Designing a minibinder against a CheW-like protein

The target is a CheW-like domain-containing protein from Gammaproteobacteria.

Target sequence: MNDVLTKDQWISFYIDGAAYAQPIDKVREIVTYRSPADVPGSPSTVEGIVNIRGDVISVVNGRALMGSTNATPNDDSRILIIEHENSLMGFSVDRVSEIIGFNNEQIDSSDAEHALIKGTVNLEDDLFIVIDLSQYKDEPDHNE

Starting binder sequence: RVLAQRFRFEVNVDGDPITVDIDLAYPNEHRLRVTVELTNPDTGESEERIFFLPRLPGPEDEIAFQELVARLRHRFPPEVFEVVVRSLREFRAQ

Backbone model:
Amino acid sequence: MNDVLTKDQWISFYIDGAAYAQPIDKVREIVTYRSPADVPGSPSTVEGIVNIRGDVISVVNGRALMGSTNATPNDDSRILIIEHENSLMGFSVDRVSEIIGFNNEQIDSSDAEHALIKGTVNLEDDLFIVIDLSQYKDEPDHNE
Amino acid sequence: RVLAQRFRFEVNVDGDPITVDIDLAYPNEHRLRVTVELTNPDTGESEERIFFLPRLPGPEDEIAFQELVARLRHRFPPEVFEVVVRSLREFRAQ
Repeated sequence: MNDVLTKDQWISFYIDGAAYAQPIDKVREIVTYRSPADVPGSPSTVEGIVNIRGDVISVVNGRALMGSTNATPNDDSRILIIEHENSLMGFSVDRVSEIIGFNNEQIDSSDAEHALIKGTVNLEDDLFIVIDLSQYKDEPDHNE
Repeated sequence: RVLAQRFRFEVNVDGDPITVDIDLAYPNEHRLRVTVELTNPDTGESEERIFFLPRLPGPEDEIAFQELVARLRHRFPPEVFEVVVRSLREFRAQ
């Protein structure tokens, strides 16, 4: 157990006006958004693939993942490249903001029903939705 | 003391001239933000890549420095990696 009293580090980002916080240790890199190459038969939340220095990475549409409407990418749009076990996944977001610090005990972990959401935190009148994108499961859409 | 510094290099990657703009910053006391922008000066096409590292070890701990920068080795072409490491070394000495 680490005995150092330091705050955990999170990267904040925005999807459809809502602020999110992602554990920074799982973020391999952040790149400028570019349209992923379409892959026929992909799940509805997946935009396609990008090639980043030889790594072929699936890009999940962040708005679709959070149940928001799609929007045209803007100049601030980014892809978060997230380490997931021995793989990489991309997540498109509307913009990336600052690194923020808070500890897990500050998270209000009420009954969040989204698998990736850990709860919320209030920092100086700003509300952040605490999320861990590294827990994303590449499940097919529910086909009935 | 120095919380941010910018560097610019010109390198050749597989015959292509590449401008490498490096922005090193401590947005807080725990994390180093490494921003690398690669630009083809002939076309104007560019890409920006942002990495987060722990604080750089002091100049006296070369082993820790080498272990840290090794995390970036396969992220870049060798010519770009060299100037990124050079920038980190100079920034550490500040």

Every structure and every change in binding described here is computed, not measured.

Rank glutamate in place of the binder's Phe76 against the starting design: which is predicted to bind more strongly? The starting design. The backbone of this loop residue hydrogen-bonds to target Arg53, but with glutamate the complex cannot be modelled with confidence, so no new contacts can be read.

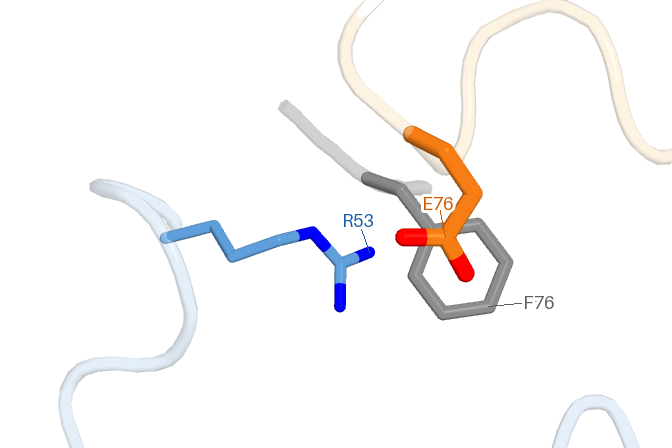
Glutamate in place of Phe76 near target Arg53, with the old side chain gray, the new one orange and target residues blue. Dashes in these pictures mark polar contacts in a single prediction; the discussion ignores those that don't recur across predictions.

With tyrosine in place of Arg31, is the binder predicted to hold the target more tightly? Yes, more tightly. This strand position trades a salt bridge with target Asp25 for packing against target Gln9 and Ile24, suggesting that the patch suits an aromatic ring better than a flexible, charged side chain. The variant becomes the running best.

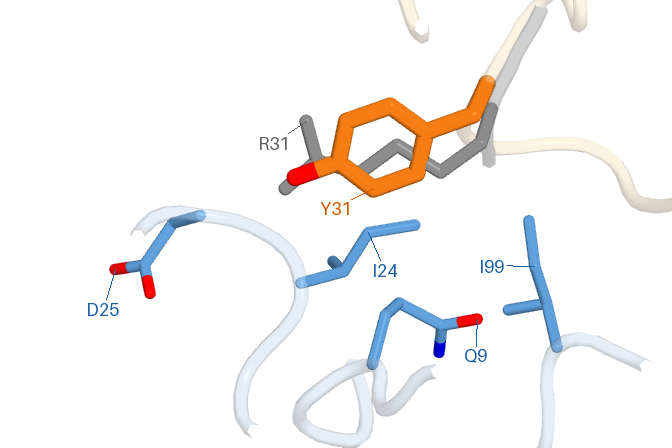
Tyrosine in place of Arg31, with target Gln9, Ile24, Asp25 and Ile99.

Does aspartate in place of Phe76 give a stronger predicted binder than the running best? No, a weaker one. Aspartate forms a salt bridge with target Arg53 instead of the backbone hydrogen bond, but binder Arg75 loses its salt bridge to target Glu29. Both acids fare worse here, perhaps because swapping a hydrophobic ring for a charge unsettles the loop.

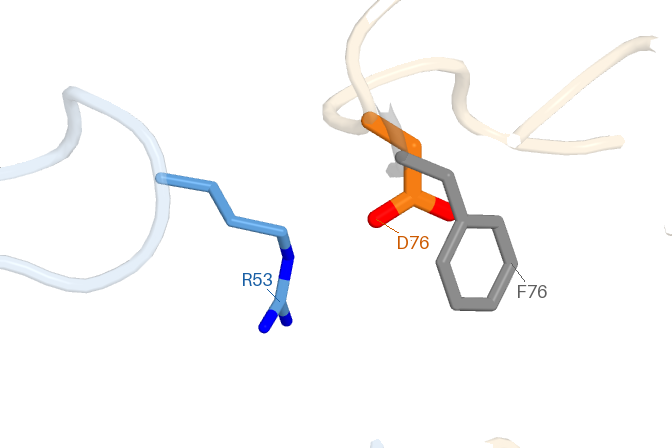
Aspartate in place of Phe76, near target Arg53.

Is predicted binding improved by glycine in place of Phe51? It appears not; it worsens. The ring lies against target Glu29, whereas glycine only grazes Arg28 and Glu29. Binder Arg75 gains a hydrogen bond to the target's Arg28 backbone, but salt bridges to target Glu29 and Arg78 vanish. Glycine probably both removes packing and loosens the strand.

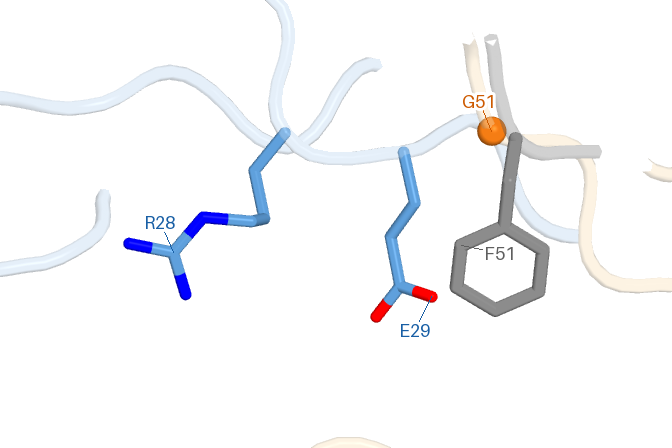
Glycine in place of Phe51, with target Arg28 and Glu29.

Does histidine in place of Arg49 weaken predicted binding? No, it strengthens it greatly. On this strand, arginine forms a salt bridge with target Glu29; histidine hydrogen-bonds to that residue and also packs against Val31. A compact, polar ring seems to suit both neighbors.

Other shifts may contribute. Binder His30 and Tyr31 reach target Leu5 and Thr6, Glu47 switches its salt bridge from target Arg34 to Arg53, and Arg75 leaves the like-charged target Arg28, although Phe76 loses its hydrogen bond. The new running best carries Tyr31 and His49.

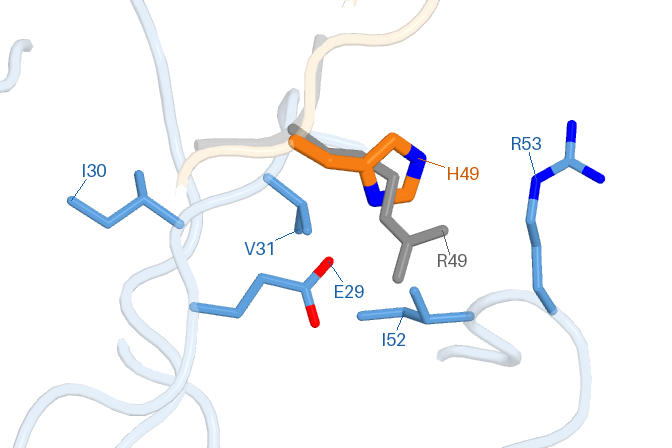
Histidine in place of Arg49, with target Glu29, Ile30, Val31, Ile52 and Arg53.

What does tyrosine in place of Arg71 do to predicted binding? Nothing notable. From the binder's helix, arginine packs against target Arg28, despite their like charges, and forms a salt bridge with Glu83. Tyrosine still packs on Arg28 and adds packing and a hydrogen bond with Glu29, apparently a fair exchange. The running best keeps arginine.

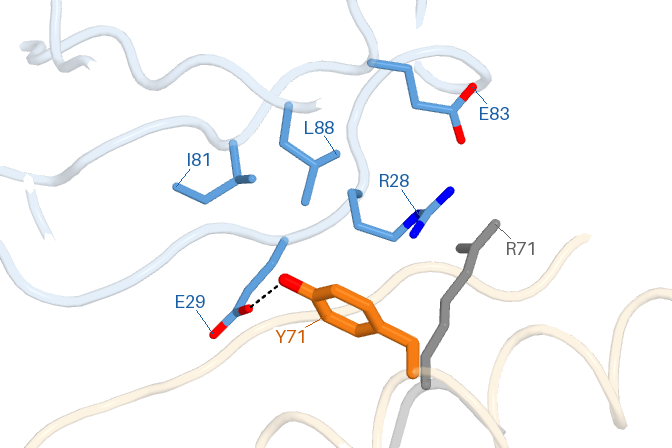
Tyrosine in place of Arg71, with target Arg28, Glu29, Ile81, Glu83 and Leu88.

Rank serine in place of Pro54 against the running best: which is expected to bind more strongly? Neither; they look equivalent. Proline rests against target Thr6 from the strand, while serine makes no lasting contact. Nearby contacts with target Leu5 and Thr6 also fade, apparently at little cost.

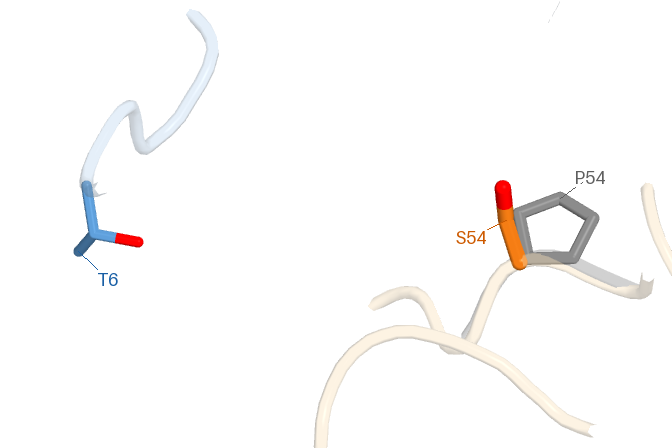
Serine in place of Pro54, near target Thr6.

With valine in place of Leu56, is the binder predicted to grip more tightly? No, far less tightly. This loop leucine only brushes target Thr6, and valine has no stable contact. Binder His30 and Tyr31 lose touch with target Leu5 and Thr6, and Ile50 stops packing on target Ile30. Leucine may therefore help position other interface residues.

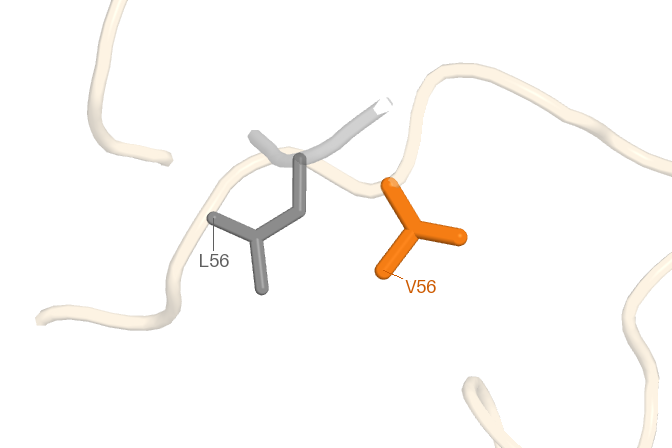
Valine in place of Leu56, with the old binder laid onto the new pose and no target residue close enough to draw.

Does asparagine in place of Glu48 give a stronger predicted binder? No, a much weaker one. Backbone hydrogen bonding from this strand position to target Thr32 survives, but the salt bridge to Arg78 goes, as do contacts elsewhere with target Leu5 and Thr6. These losses alone do not establish the cause.

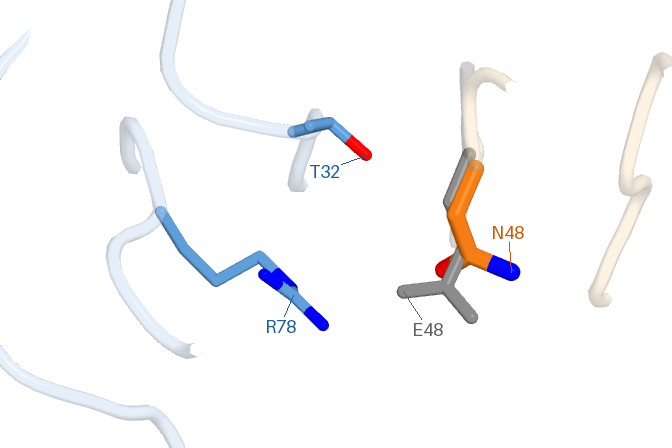
Asparagine in place of Glu48, with target Thr32 and Arg78.

Is predicted binding improved by glutamine in place of Arg71? It appears not; it worsens sharply. Glutamine holds neither target Arg28 nor Glu83, and binder Arg75 moves against the like-charged Arg28. Binder His74 also loses its hydrogen bond to target Asp55. Since tyrosine is tolerated, the problem is more likely reach than lost charge.

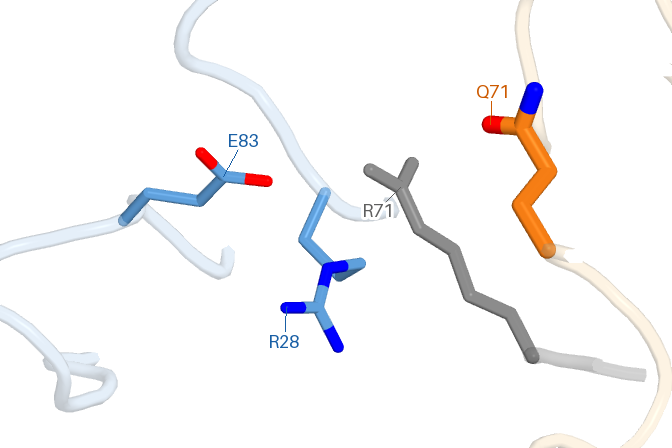
Glutamine in place of Arg71, with target Arg28 and Glu83.

Does histidine in place of Arg71 weaken predicted binding? Yes, greatly. It too gives up target Arg28 and Glu83 with nothing lasting in return, and binder Arg75 again approaches Arg28. A ring alone seems insufficient: only the longer arginine and tyrosine span the gap.

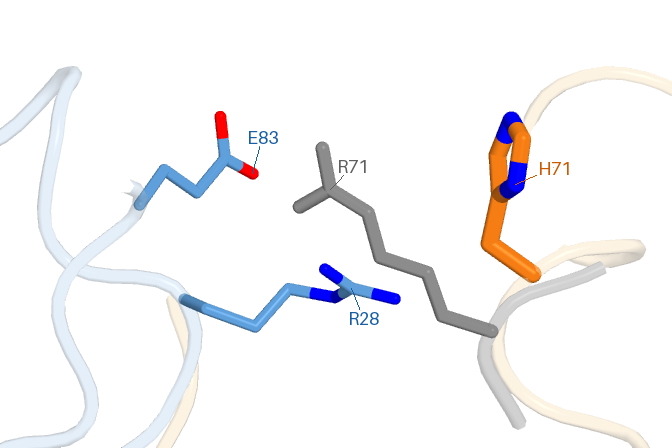
Histidine in place of Arg71, with target Arg28 and Glu83.

What does leucine in place of Glu48 do to predicted binding? Nothing notable; it holds steady. Like asparagine, leucine keeps the backbone bonding to target Thr32 and loses the Arg78 salt bridge, so that bridge looks dispensable. The contacts do not explain why the two differ, though leucine generally suits a strand better. Glu48 stays.

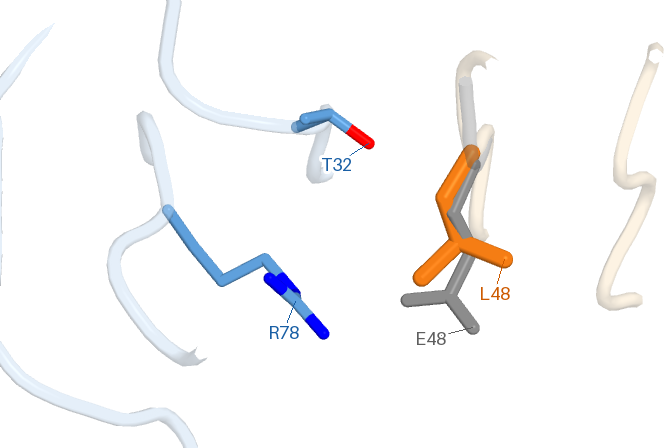
Leucine in place of Glu48, with target Thr32 and Arg78.

Rank glutamine in place of Ile50 against the running best: which is predicted to bind more strongly? The running best, by a wide margin. Both residues pair backbone to backbone with target Ile30, but only isoleucine also packs against it. A polar amide is probably a poor partner for that hydrophobic side chain, and strand pairing alone does not seem to compensate.

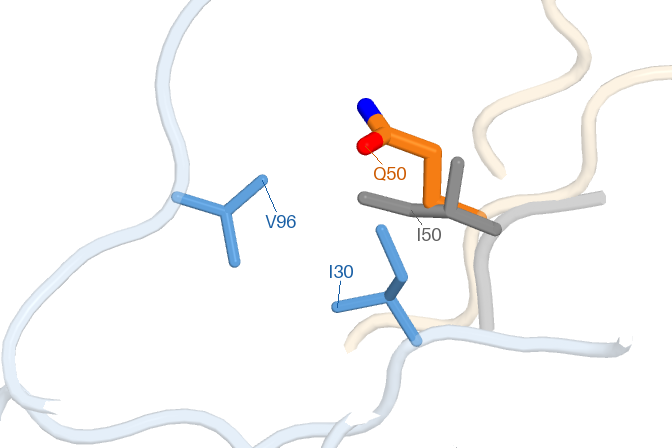
Glutamine in place of Ile50, with target Ile30 and Val96.

With histidine in place of Leu38, is the binder expected to hold on more tightly? No, about as tightly. This strand leucine scarcely meets target Arg53, and histidine has no persistent contact. Arg53 loses its salt bridge with binder Glu47 and its packing with Arg75, but gains packing with Pro77, which may offset them.

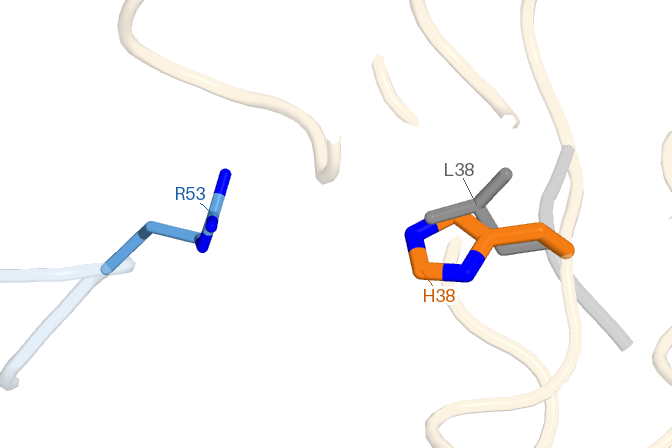
Histidine in place of Leu38, near target Arg53.

Does glycine in place of Pro54 give a stronger predicted binder? No, a far weaker one. Packing on target Thr6 disappears, but serine loses that harmlessly. Glycine's flexibility is a likelier cause, and the effects spread: binder Glu47 releases target Arg53, and binder Arg75 nears the like-charged target Arg28.

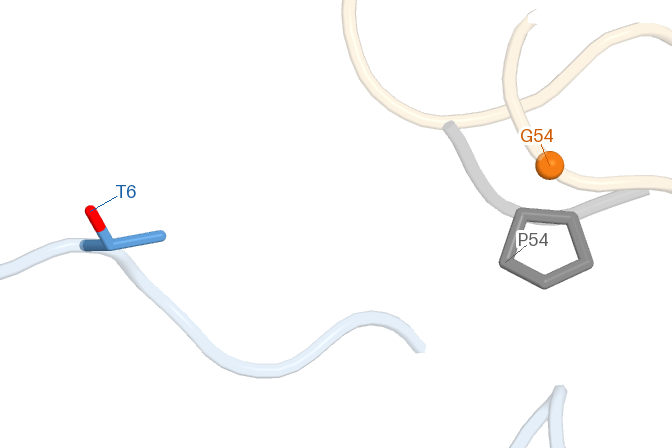
Glycine in place of Pro54, near target Thr6.

Is predicted binding improved by valine in place of Leu38? It appears not; little changes. Valine gives up the faint touch on target Arg53, whose partners rearrange just as they do with histidine. This position seems peripheral to the interface.

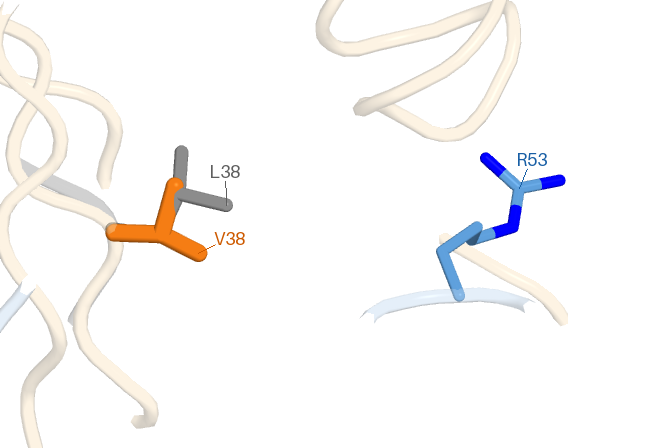
Valine in place of Leu38, near target Arg53.

Does asparagine in place of Pro54 weaken predicted binding? No, it is essentially unchanged. As with serine, the contact with target Thr6 and neighboring contacts with Leu5 are lost. This supports the idea that glycine's penalty comes from a looser backbone.

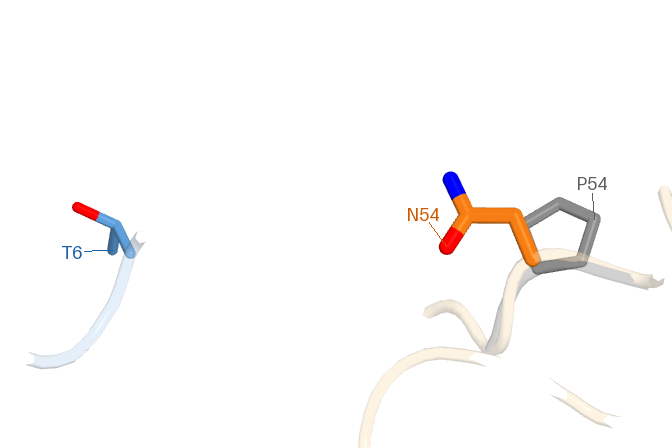
Asparagine in place of Pro54, near target Thr6.

What does asparagine in place of Pro57 do to predicted binding? Nothing notable. The loop proline packs on target Leu5, while asparagine finds no steady partner, and binder Tyr31 slips off target Thr6. These contacts near the start of the target chain again appear to matter little.

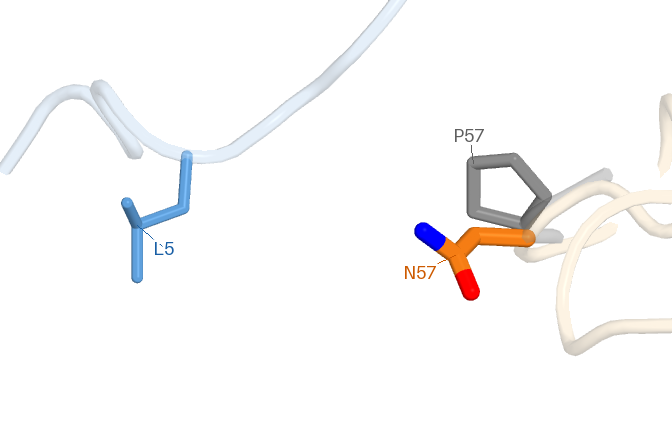
Asparagine in place of Pro57, near target Leu5.

Rank aspartate in place of Glu47 against the running best: which is predicted to bind more strongly? The running best, by far. Glutamate reaches from the strand to form a salt bridge with target Arg53; the shorter aspartate merely skims Thr32 and Arg34. The position 38 variants lose that bridge without harm, so the accompanying loss of binder His49's packing on target Val31, or aspartate's poor fit to strands, may also matter.

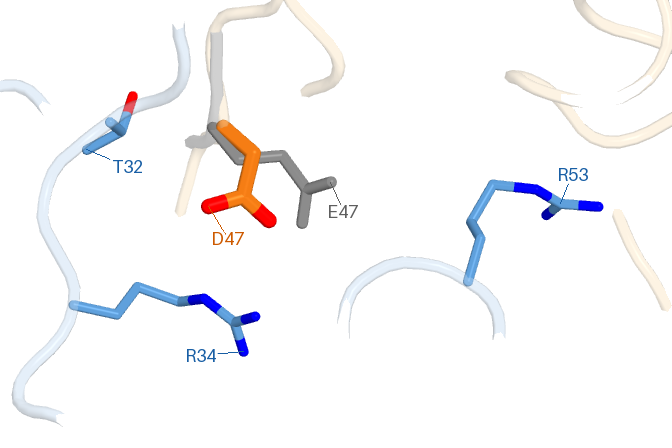
Aspartate in place of Glu47, with target Thr32, Arg34 and Arg53.

The best design overall carries tyrosine in place of Arg31 and histidine in place of Arg49. Its interface is modelled with confidence, and it is predicted to bind far more strongly than the starting design.

Final binder sequence: RVLAQRFRFEVNVDGDPITVDIDLAYPNEHYLRVTVELTNPDTGESEEHIFFLPRLPGPEDEIAFQELVARLRHRFPPEVFEVVVRSLREFRAQ

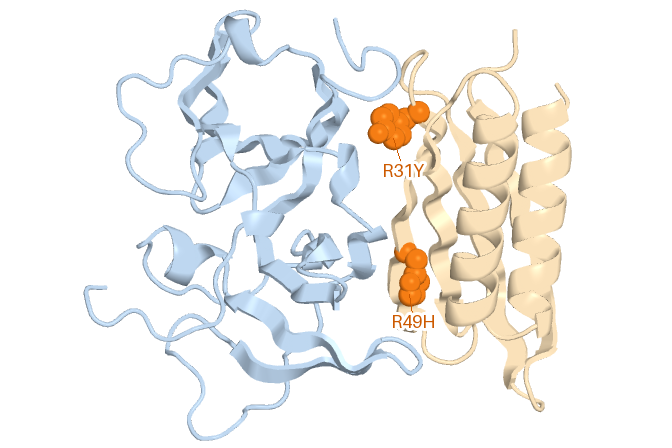
The final complex, with the target pale blue, the binder pale orange and the side chains that differ from the start as orange spheres.

The predictions favor a binder strand that pairs with the target's backbone at Ile30 and Thr32 and adds close side-chain packing. That means histidine at binder position 49 against target Glu29 and Val31, a hydrophobic residue at 50 against Ile30, and a ring at 51 over Glu29. Binder Phe52, never varied, covers target Ile24, Ile30 and Ile99, while tyrosine at 31 suits Gln9 and Ile24. From the helix, position 71 appears to need a long side chain, arginine or tyrosine, that reaches target Arg28. Glutamate is preferred to aspartate at 47, and leucine to valine at 56.

The predictions disfavor glycine at binder positions 51 and 54, acids at 76, asparagine at 48, glutamine at 50, and glutamine or histidine at 71. Positions 38 and 57 look more forgiving. Across these rounds, both predicted gains come from exchanging a salt bridge for a ring that packs against the target.